# Design review: a minibinder for an actinobacterial CoA-binding protein

The binder covers a surface made of loops and short stretches of helix on a CoA-binding protein from an Actinomycetes bacterium. An exposed leucine sits amid the contacts, with a proline, a cysteine and an isoleucine nearby and charged residues around them.

Target sequence: MLIQAPNDADLRALLLASGSIAIVGISDKPDRPSYRVADWLIKNSHLKVYFVNPLLSELFGRPVYRSLSEIPDPIDIVDVFRNISDAPQVLEDSISIDAKTFWLQLGLSDQDIYDRAQSAEMNIVMNRCSKIEYERLIES

Starting binder, 63 residues: DKERERIKELFDEFDWGALKKIKEKEEVEELFRYLLKYFGLETEEEKEIFKEFMKKKFGEKFN

The binder's first helix meets the target's D31 and R32. The loop that follows runs along the target's I84 and L106 to L108, and the second helix lies against the target's P33, R36, L106, C129, I132 and E133.

All structures and binding changes here come from computational prediction, not from measurement. Each mutant is built on the working design, meaning the best so far, and compared with it. Changes always refer to binder residues.

## The aromatic face and its surroundings

F14Y/Y38L alters two rings that touch the target's L106. F14 lies in the loop, while Y38, on the second helix, also rests against the target's P33 and C129 and hydrogen-bonds through its backbone to R36. With these changes in place, predicted binding is far weaker than for the working design. The mutant has no reliable placement on the target. An added hydroxyl at 14 or a missing ring at 38 could each disturb the nonpolar fit.

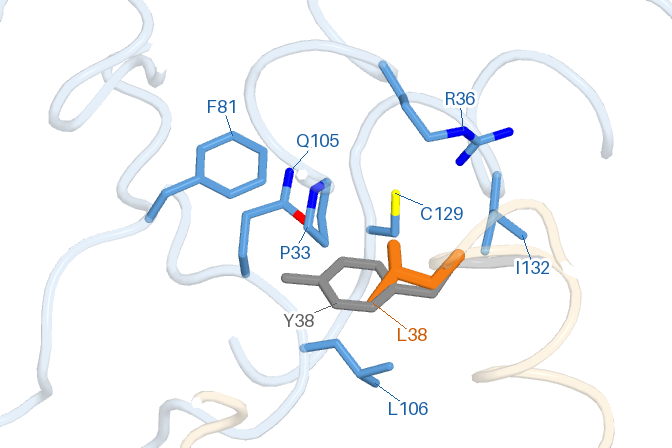
Y38L laid onto the earlier pose near target P33, L106 and C129, with the old side chain gray, the new one orange and target residues blue. These views use one predicted model apiece and draw its polar contacts as dashes; the text counts only contacts that most of the models share.

K51R swaps a lysine on the third helix that makes no lasting contact with the target. Predicted binding strength seems about level with the working design, so K51 stays. The arginine also stays out of the interface, and keeping the same charge there probably alters little.

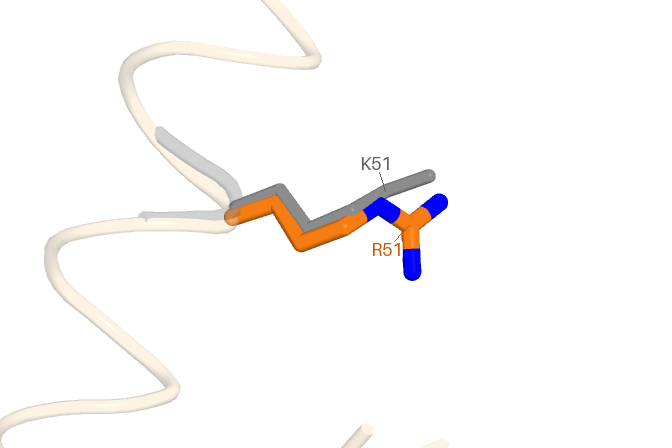
K51R, with no target residue near enough to draw.

Y38H/G40Q replaces the tyrosine lying on the target's P33, L106 and C129, and a loop glycine that grazes its R36. Of the two designs, the better predicted binder is the working design, by far. H38 touches the same nonpolar residues and Q40 hydrogen-bonds with the target's R36, but the backbone bonds from positions 37 and 38 to that arginine disappear, as does D15's bond to the target's I84. A smaller, more polar ring may suit the patch poorly, or the turn may need glycine's flexibility.

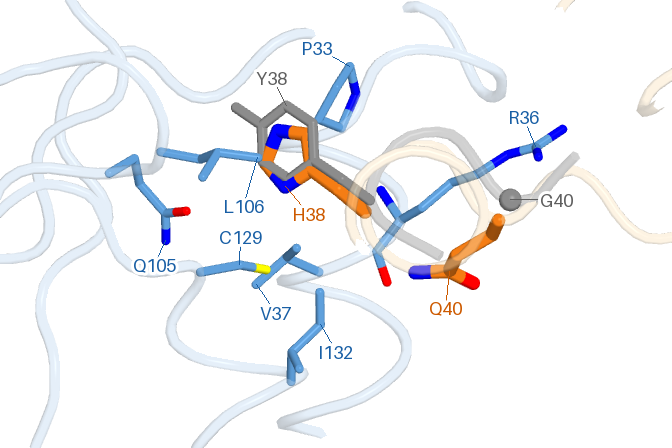
Y38H/G40Q beside target P33, R36, L106 and C129.

E13K/F14Y changes a first-helix glutamate that forms a salt bridge with the target's R32, along with the phenylalanine on the target's L106. The pair is predicted to hurt binding badly, and no dependable pose emerges. Lysine would put a positive charge beside the arginine, but F14Y appears in the earlier poor mutant too, so charge reversal cannot be singled out.

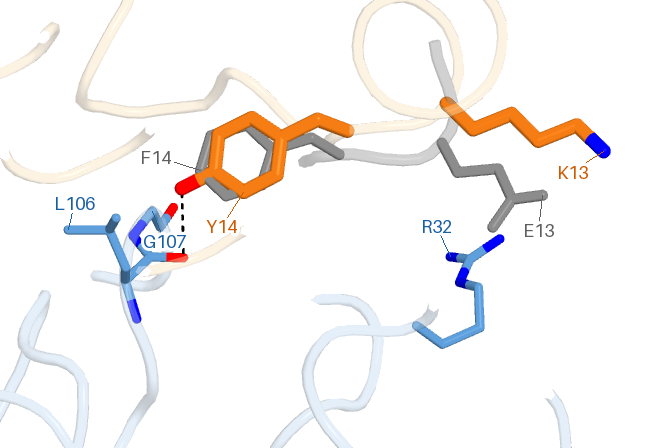
E13K/F14Y with target R32, L106 and G107.

W16Y/L19H changes two loop residues near the target's G107, which W16 brushes and L19 rests against. With both in place, modelled binding is much weaker. Y16 has no persistent contact, and H19 hydrogen-bonds to the target's N127. Meanwhile L10 leaves the target's D31 and R32, and D15 loses its bond to the I84 backbone. The larger or greasier originals may help hold the loop in shape.

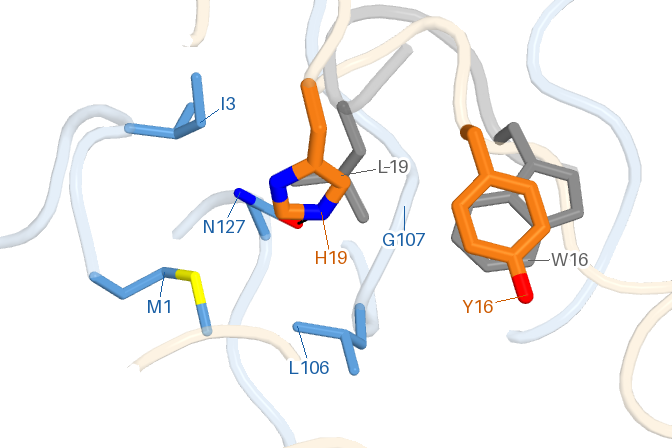
W16Y/L19H near target L106, G107 and N127.

## The second helix over the target's L106

Y34A/L35V shrinks two neighbours that touch the target's L106. Y34 also contacts the target's C129 and I132, hydrogen-bonding to the C129 backbone and to E133. Binding strength for this mutant is predicted to be far lower. A34 and V35 touch only L106, and L19 comes off the target's G107. Removing bulk at both positions may leave this face underfilled, and valine is a poorer helix former than leucine.

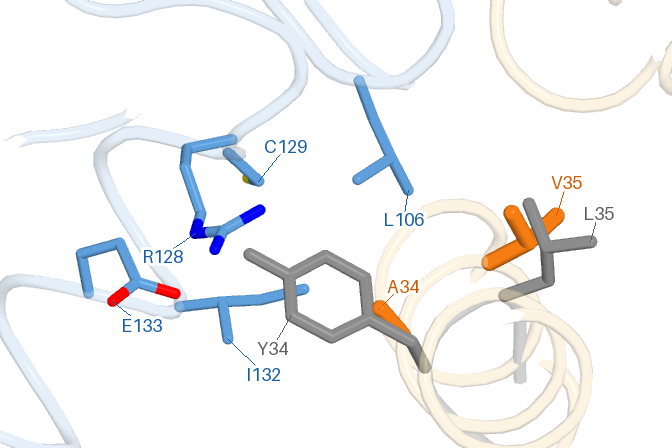
Y34A/L35V facing target L106, C129, I132 and E133.

Y34T changes that well-connected tyrosine alone. Neither design is the clearly better predicted binder, and Y34 stays. T34 keeps only the contact with the target's L106. L35 loses its own contact there, the backbone bonds from K37 and Y38 to the target's R36 go, and R6 gains a salt bridge with the target's D31. Y34's many contacts therefore seem dispensable, so their loss alone is unlikely to explain Y34A/L35V.

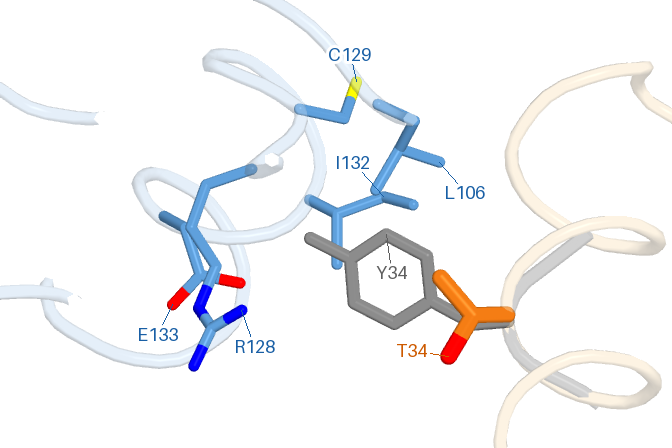
Y34T facing target L106, C129, I132 and E133.

Y38M puts a flexible chain in place of the ring on the target's P33, L106 and C129. This single change is predicted to hurt binding severely, leaving no trustworthy pose. Methionine is hydrophobic, so greasiness alone appears insufficient. The patch probably favors tyrosine's broad, rigid face, a shape that stacks well on proline.

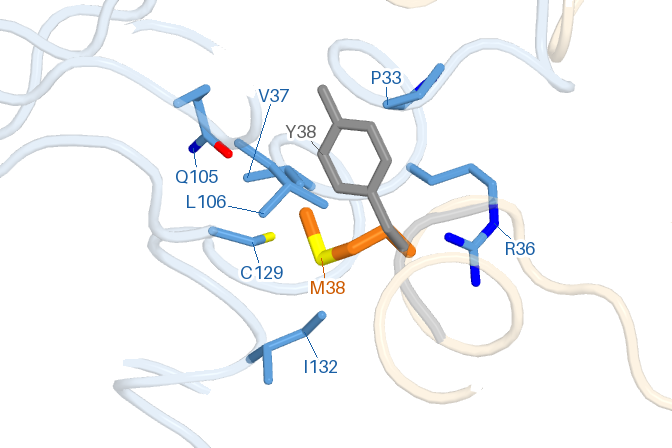
Y38M laid onto the earlier pose, near target P33, L106 and C129.

L35M replaces the second-helix leucine that leans on the target's L106. With it in place, predicted binding is stronger, and the mutant becomes the working design. M35 only skims L106, and the backbone bonds from K37 and Y38 to the target's R36 drop out, so the contacts do not explain the gain. An unbranched chain may let the neighbouring binder residues settle more comfortably.

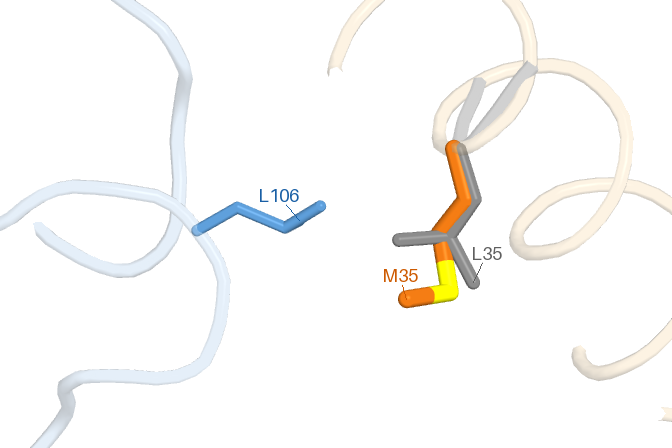
L35M beside target L106.

## The first helix and the loop

L10K changes the first-helix leucine that lies against the target's D31 and R32. Predicted binding strength is far lower than for the working design. K10 forms a salt bridge with D31 and hydrogen-bonds to its backbone, but E9 loses its salt bridge to R32 and D15 its bond to the target's I84. The lysine's charge may compete with or repel the adjacent arginine, at a cost that an exposed ion pair does not repay.

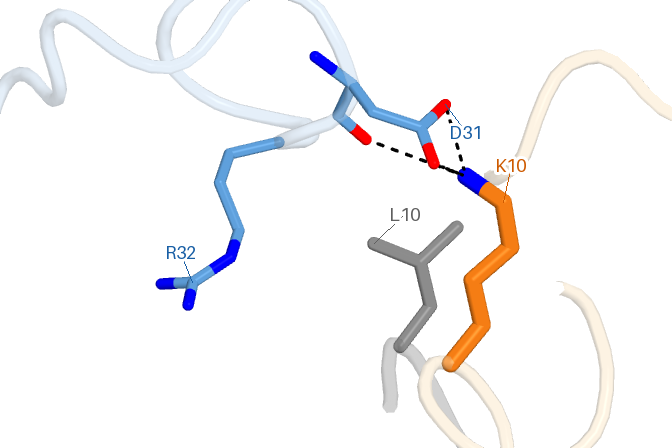
L10K against target D31 and R32.

F14Q/K57R changes the loop phenylalanine, now touching the target's L106 and G107, and a third-helix lysine with no regular target contact. The working design is the better predicted binder by a wide margin, and the mutant finds no convincing pose. Losing the nonpolar ring is the likelier cause, since K57R is a mild swap outside the interface, though it is not tested separately.

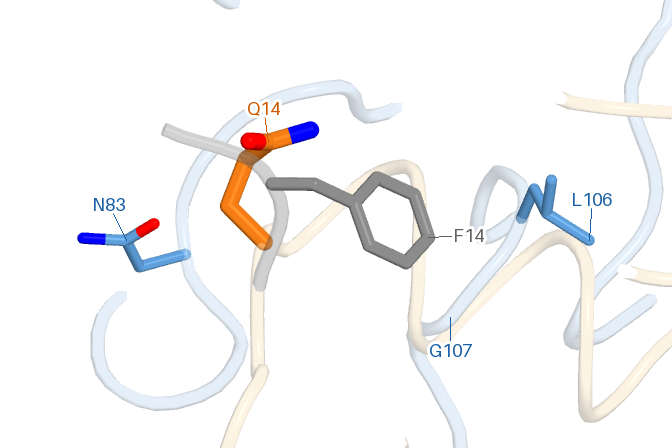
F14Q laid onto the earlier pose, near target N83, L106 and G107.

D15Q/A18Y changes two loop positions. D15 hydrogen-bonds to the target's I84 backbone and touches L108, while A18 just reaches the target's L2 and G107. The pair is predicted to help binding, and both changes join L35M in the working design. Q15 bonds to the target's backbone at R82 and I84 and contacts N83 and L108. Y18 lies on the target's S109 and N127, hydrogen-bonding to Q4 and N127. The backbone bonds from K37 and Y38 to the target's R36 also return.

Glutamine's amide can both donate and accept hydrogen bonds, which suits exposed backbone, and tyrosine covers surface that alanine cannot reach. Either change, or both, could supply the gain.

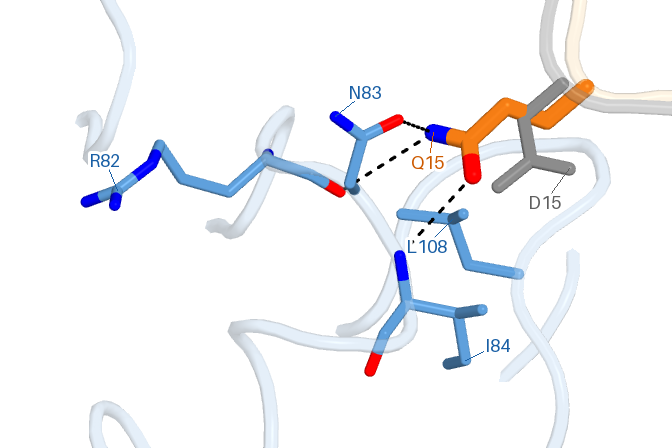
D15Q beside target R82, N83, I84 and L108.

Q15L replaces the glutamine bonded to the target's R82 and I84 backbone. With leucine in place, modelled binding is much weaker. L15 holds no consistent contact. K21 gains hydrogen bonds to the target's S109, but Y18 leaves that serine and E9 loses its salt bridge to the target's R32. Aspartate and glutamine each bond to backbone here and leucine's side chain cannot, which suggests a need for a polar tip.

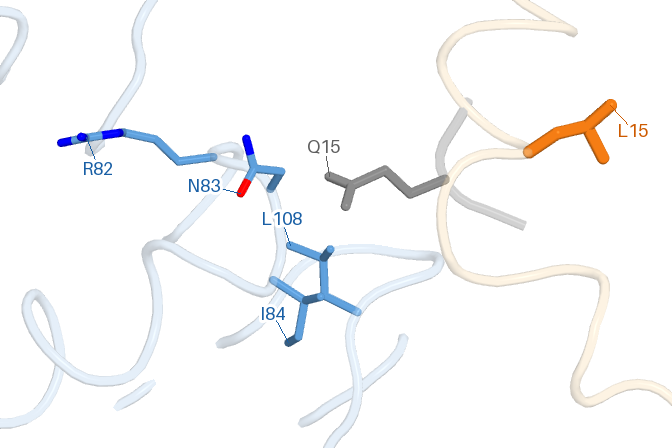
Q15L beside target R82, N83, I84 and L108.

## Where the loop and second helix meet the target

L19F/Y38D changes a loop leucine that now brushes the target's G107 and N127, and the tyrosine on its P33, L106 and C129. Predicted binding strength is far lower, and the binder shifts position. F19 has no stable contact, D38 scarcely reaches P33, and L10 leaves the target's D31 and R32. A short, charged side chain on a nonpolar patch is the likely problem, though L19F may contribute.

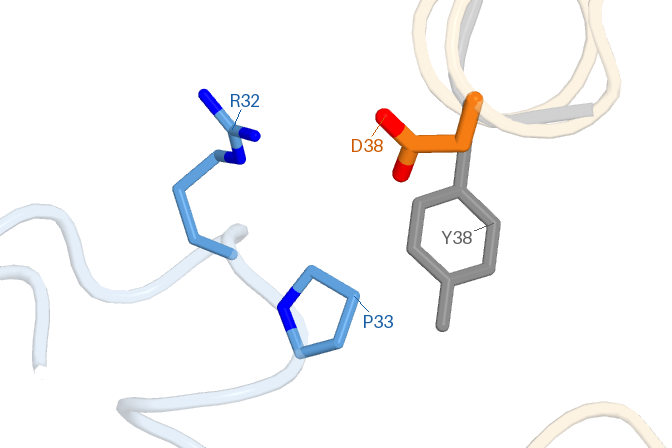
Y38D near target R32 and P33, with the old binder laid onto the new pose.

M35R/G40R puts arginines at two lightly engaged positions, with M35 skimming the target's L106 and G40 its R36. Of the two designs, the working design is predicted to bind far better. No credible pose is found for the mutant. One new charge would sit by a leucine and the other by an arginine, and either could be costly.

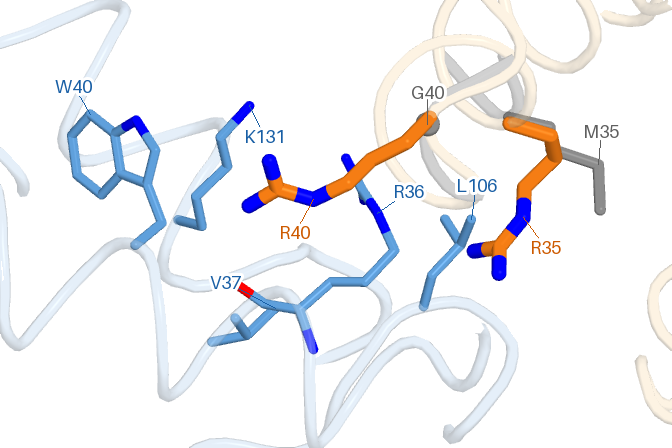
M35R/G40R laid onto the earlier pose, near target R36, W40 and L106.

F14L/Y38L replaces the rings that meet at the target's L106 with leucines. The changes are predicted to hurt binding greatly. L14 loses regular contact, while L38 retains the tyrosine's partners and the binder's L31 and M35 press on L106. The loss may stem from position 14, or from leucine covering the same partners less fully at 38.

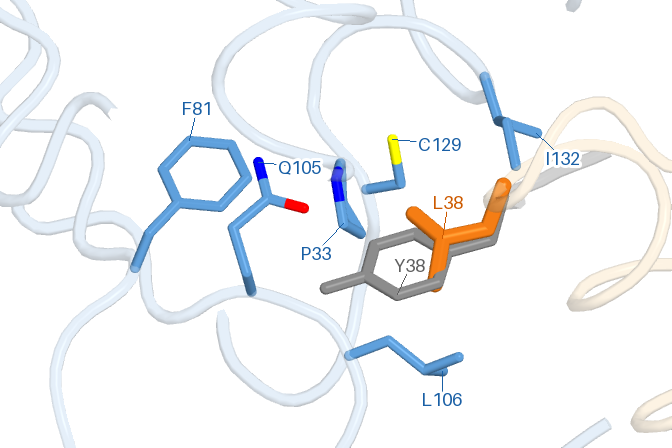
Y38L near target P33, L106, C129 and I132.

Y18F/L19Y removes the hydroxyl from the tyrosine bonded to the target's Q4 and N127, and replaces the leucine grazing G107 and N127. With both in place, predicted binding is about the same, and the working design stays. F18 lies on the target's L2, S109 and N127, while Y19 hydrogen-bonds to N127. The ring at 18 may matter more than its hydroxyl, or Y19 may compensate.

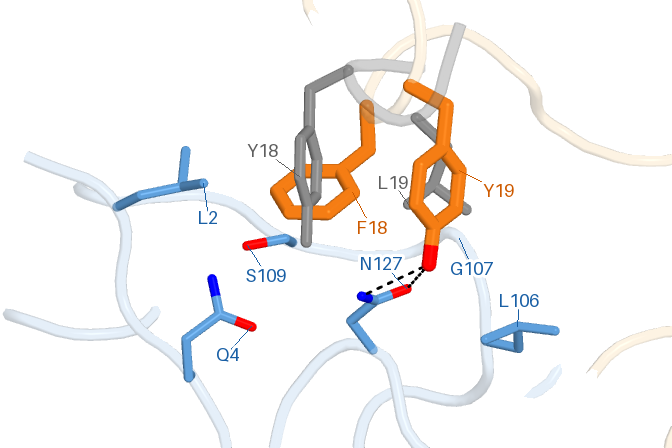
Y18F/L19Y near target L2, Q4, S109 and N127.

F14V/Y34H changes the phenylalanine on the target's L106 and G107, and the tyrosine reaching its C129, I132 and E133. Binding strength is predicted to be much lower. V14 only brushes G107, H34 keeps L106 and I132 without hydrogen bonds, and E9 and L10 lose their hold on the target's R32. Since threonine was tolerated at 34, F14V is the stronger suspect, although histidine could carry its own cost.

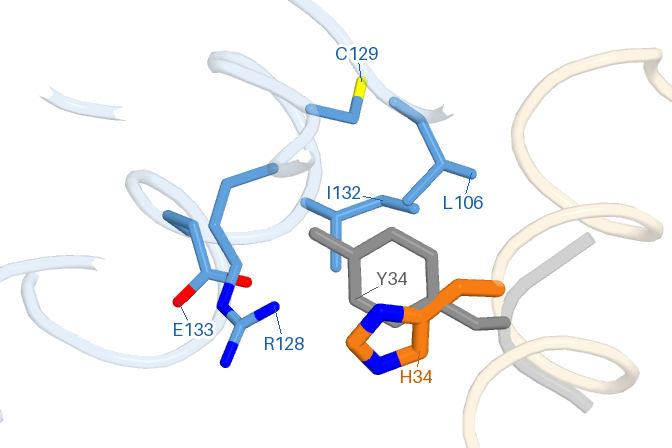
Y34H facing target L106, C129, I132 and E133.

Y38I places a branched hydrophobic residue where tyrosine covers the target's P33, L106 and C129. The working design is by far the better predicted binder, and the mutant has no reliable pose. As with methionine, an aliphatic chain apparently cannot replace the flat ring.

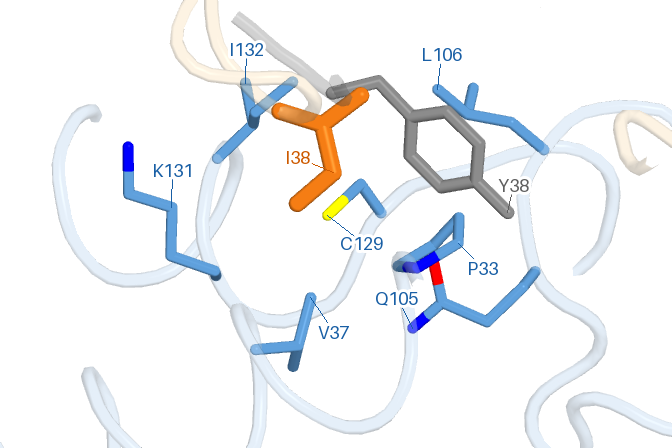
Y38I laid onto the earlier pose, near target P33, L106 and C129.

## What this surface asks of a binder

The best design carries D15Q/A18Y/L35M. It is predicted to bind better than the start, with a confidently modelled interface.

Final sequence: DKERERIKELFDEFQWGYLKKIKEKEEVEELFRYMLKYFGLETEEEKEIFKEFMKKKFGEKFN

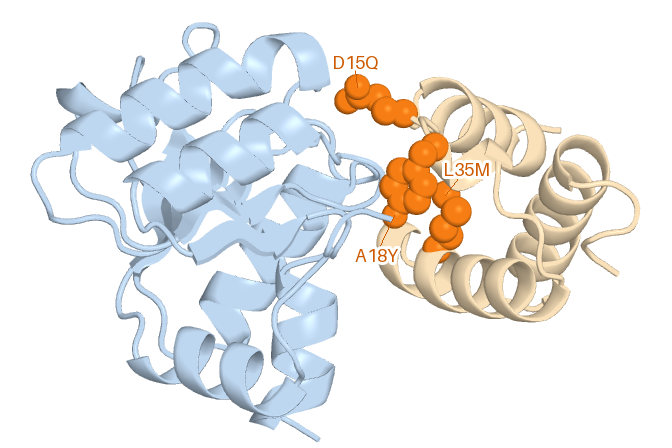
The final complex, with the target pale blue, the binder pale orange and side chains that differ from the start as orange spheres.

The predictions favor aromatic cover over the target's P33, L106 and C129. Binder Y38 has the clearest support, since methionine and isoleucine each fare badly alone. F14 also looks worth keeping, though it is only ever changed alongside another residue. Methionine is preferred to leucine at 35, while Y34 can give way to threonine despite its many contacts.

In the binder's loop, the predictions favor a hydrogen-bonding side chain at 15 for the target's R82 and I84 backbone, with glutamine there paired with an aromatic at 18 over the target's S109 and N127. On the first helix, they support keeping L10 between the acidic E9 and E13 and the target's D31 and R32 contacts intact.

They argue against aliphatic replacements at 38, leucine at 15 and lysine at 10. On the less direct evidence of paired changes, they also disfavor a charge at 38, arginines at 35 and 40, and shrinking 34 and 35 together. A new hydrogen bond or salt bridge is not enough by itself, since several mutants gain one and are still predicted to bind far more weakly.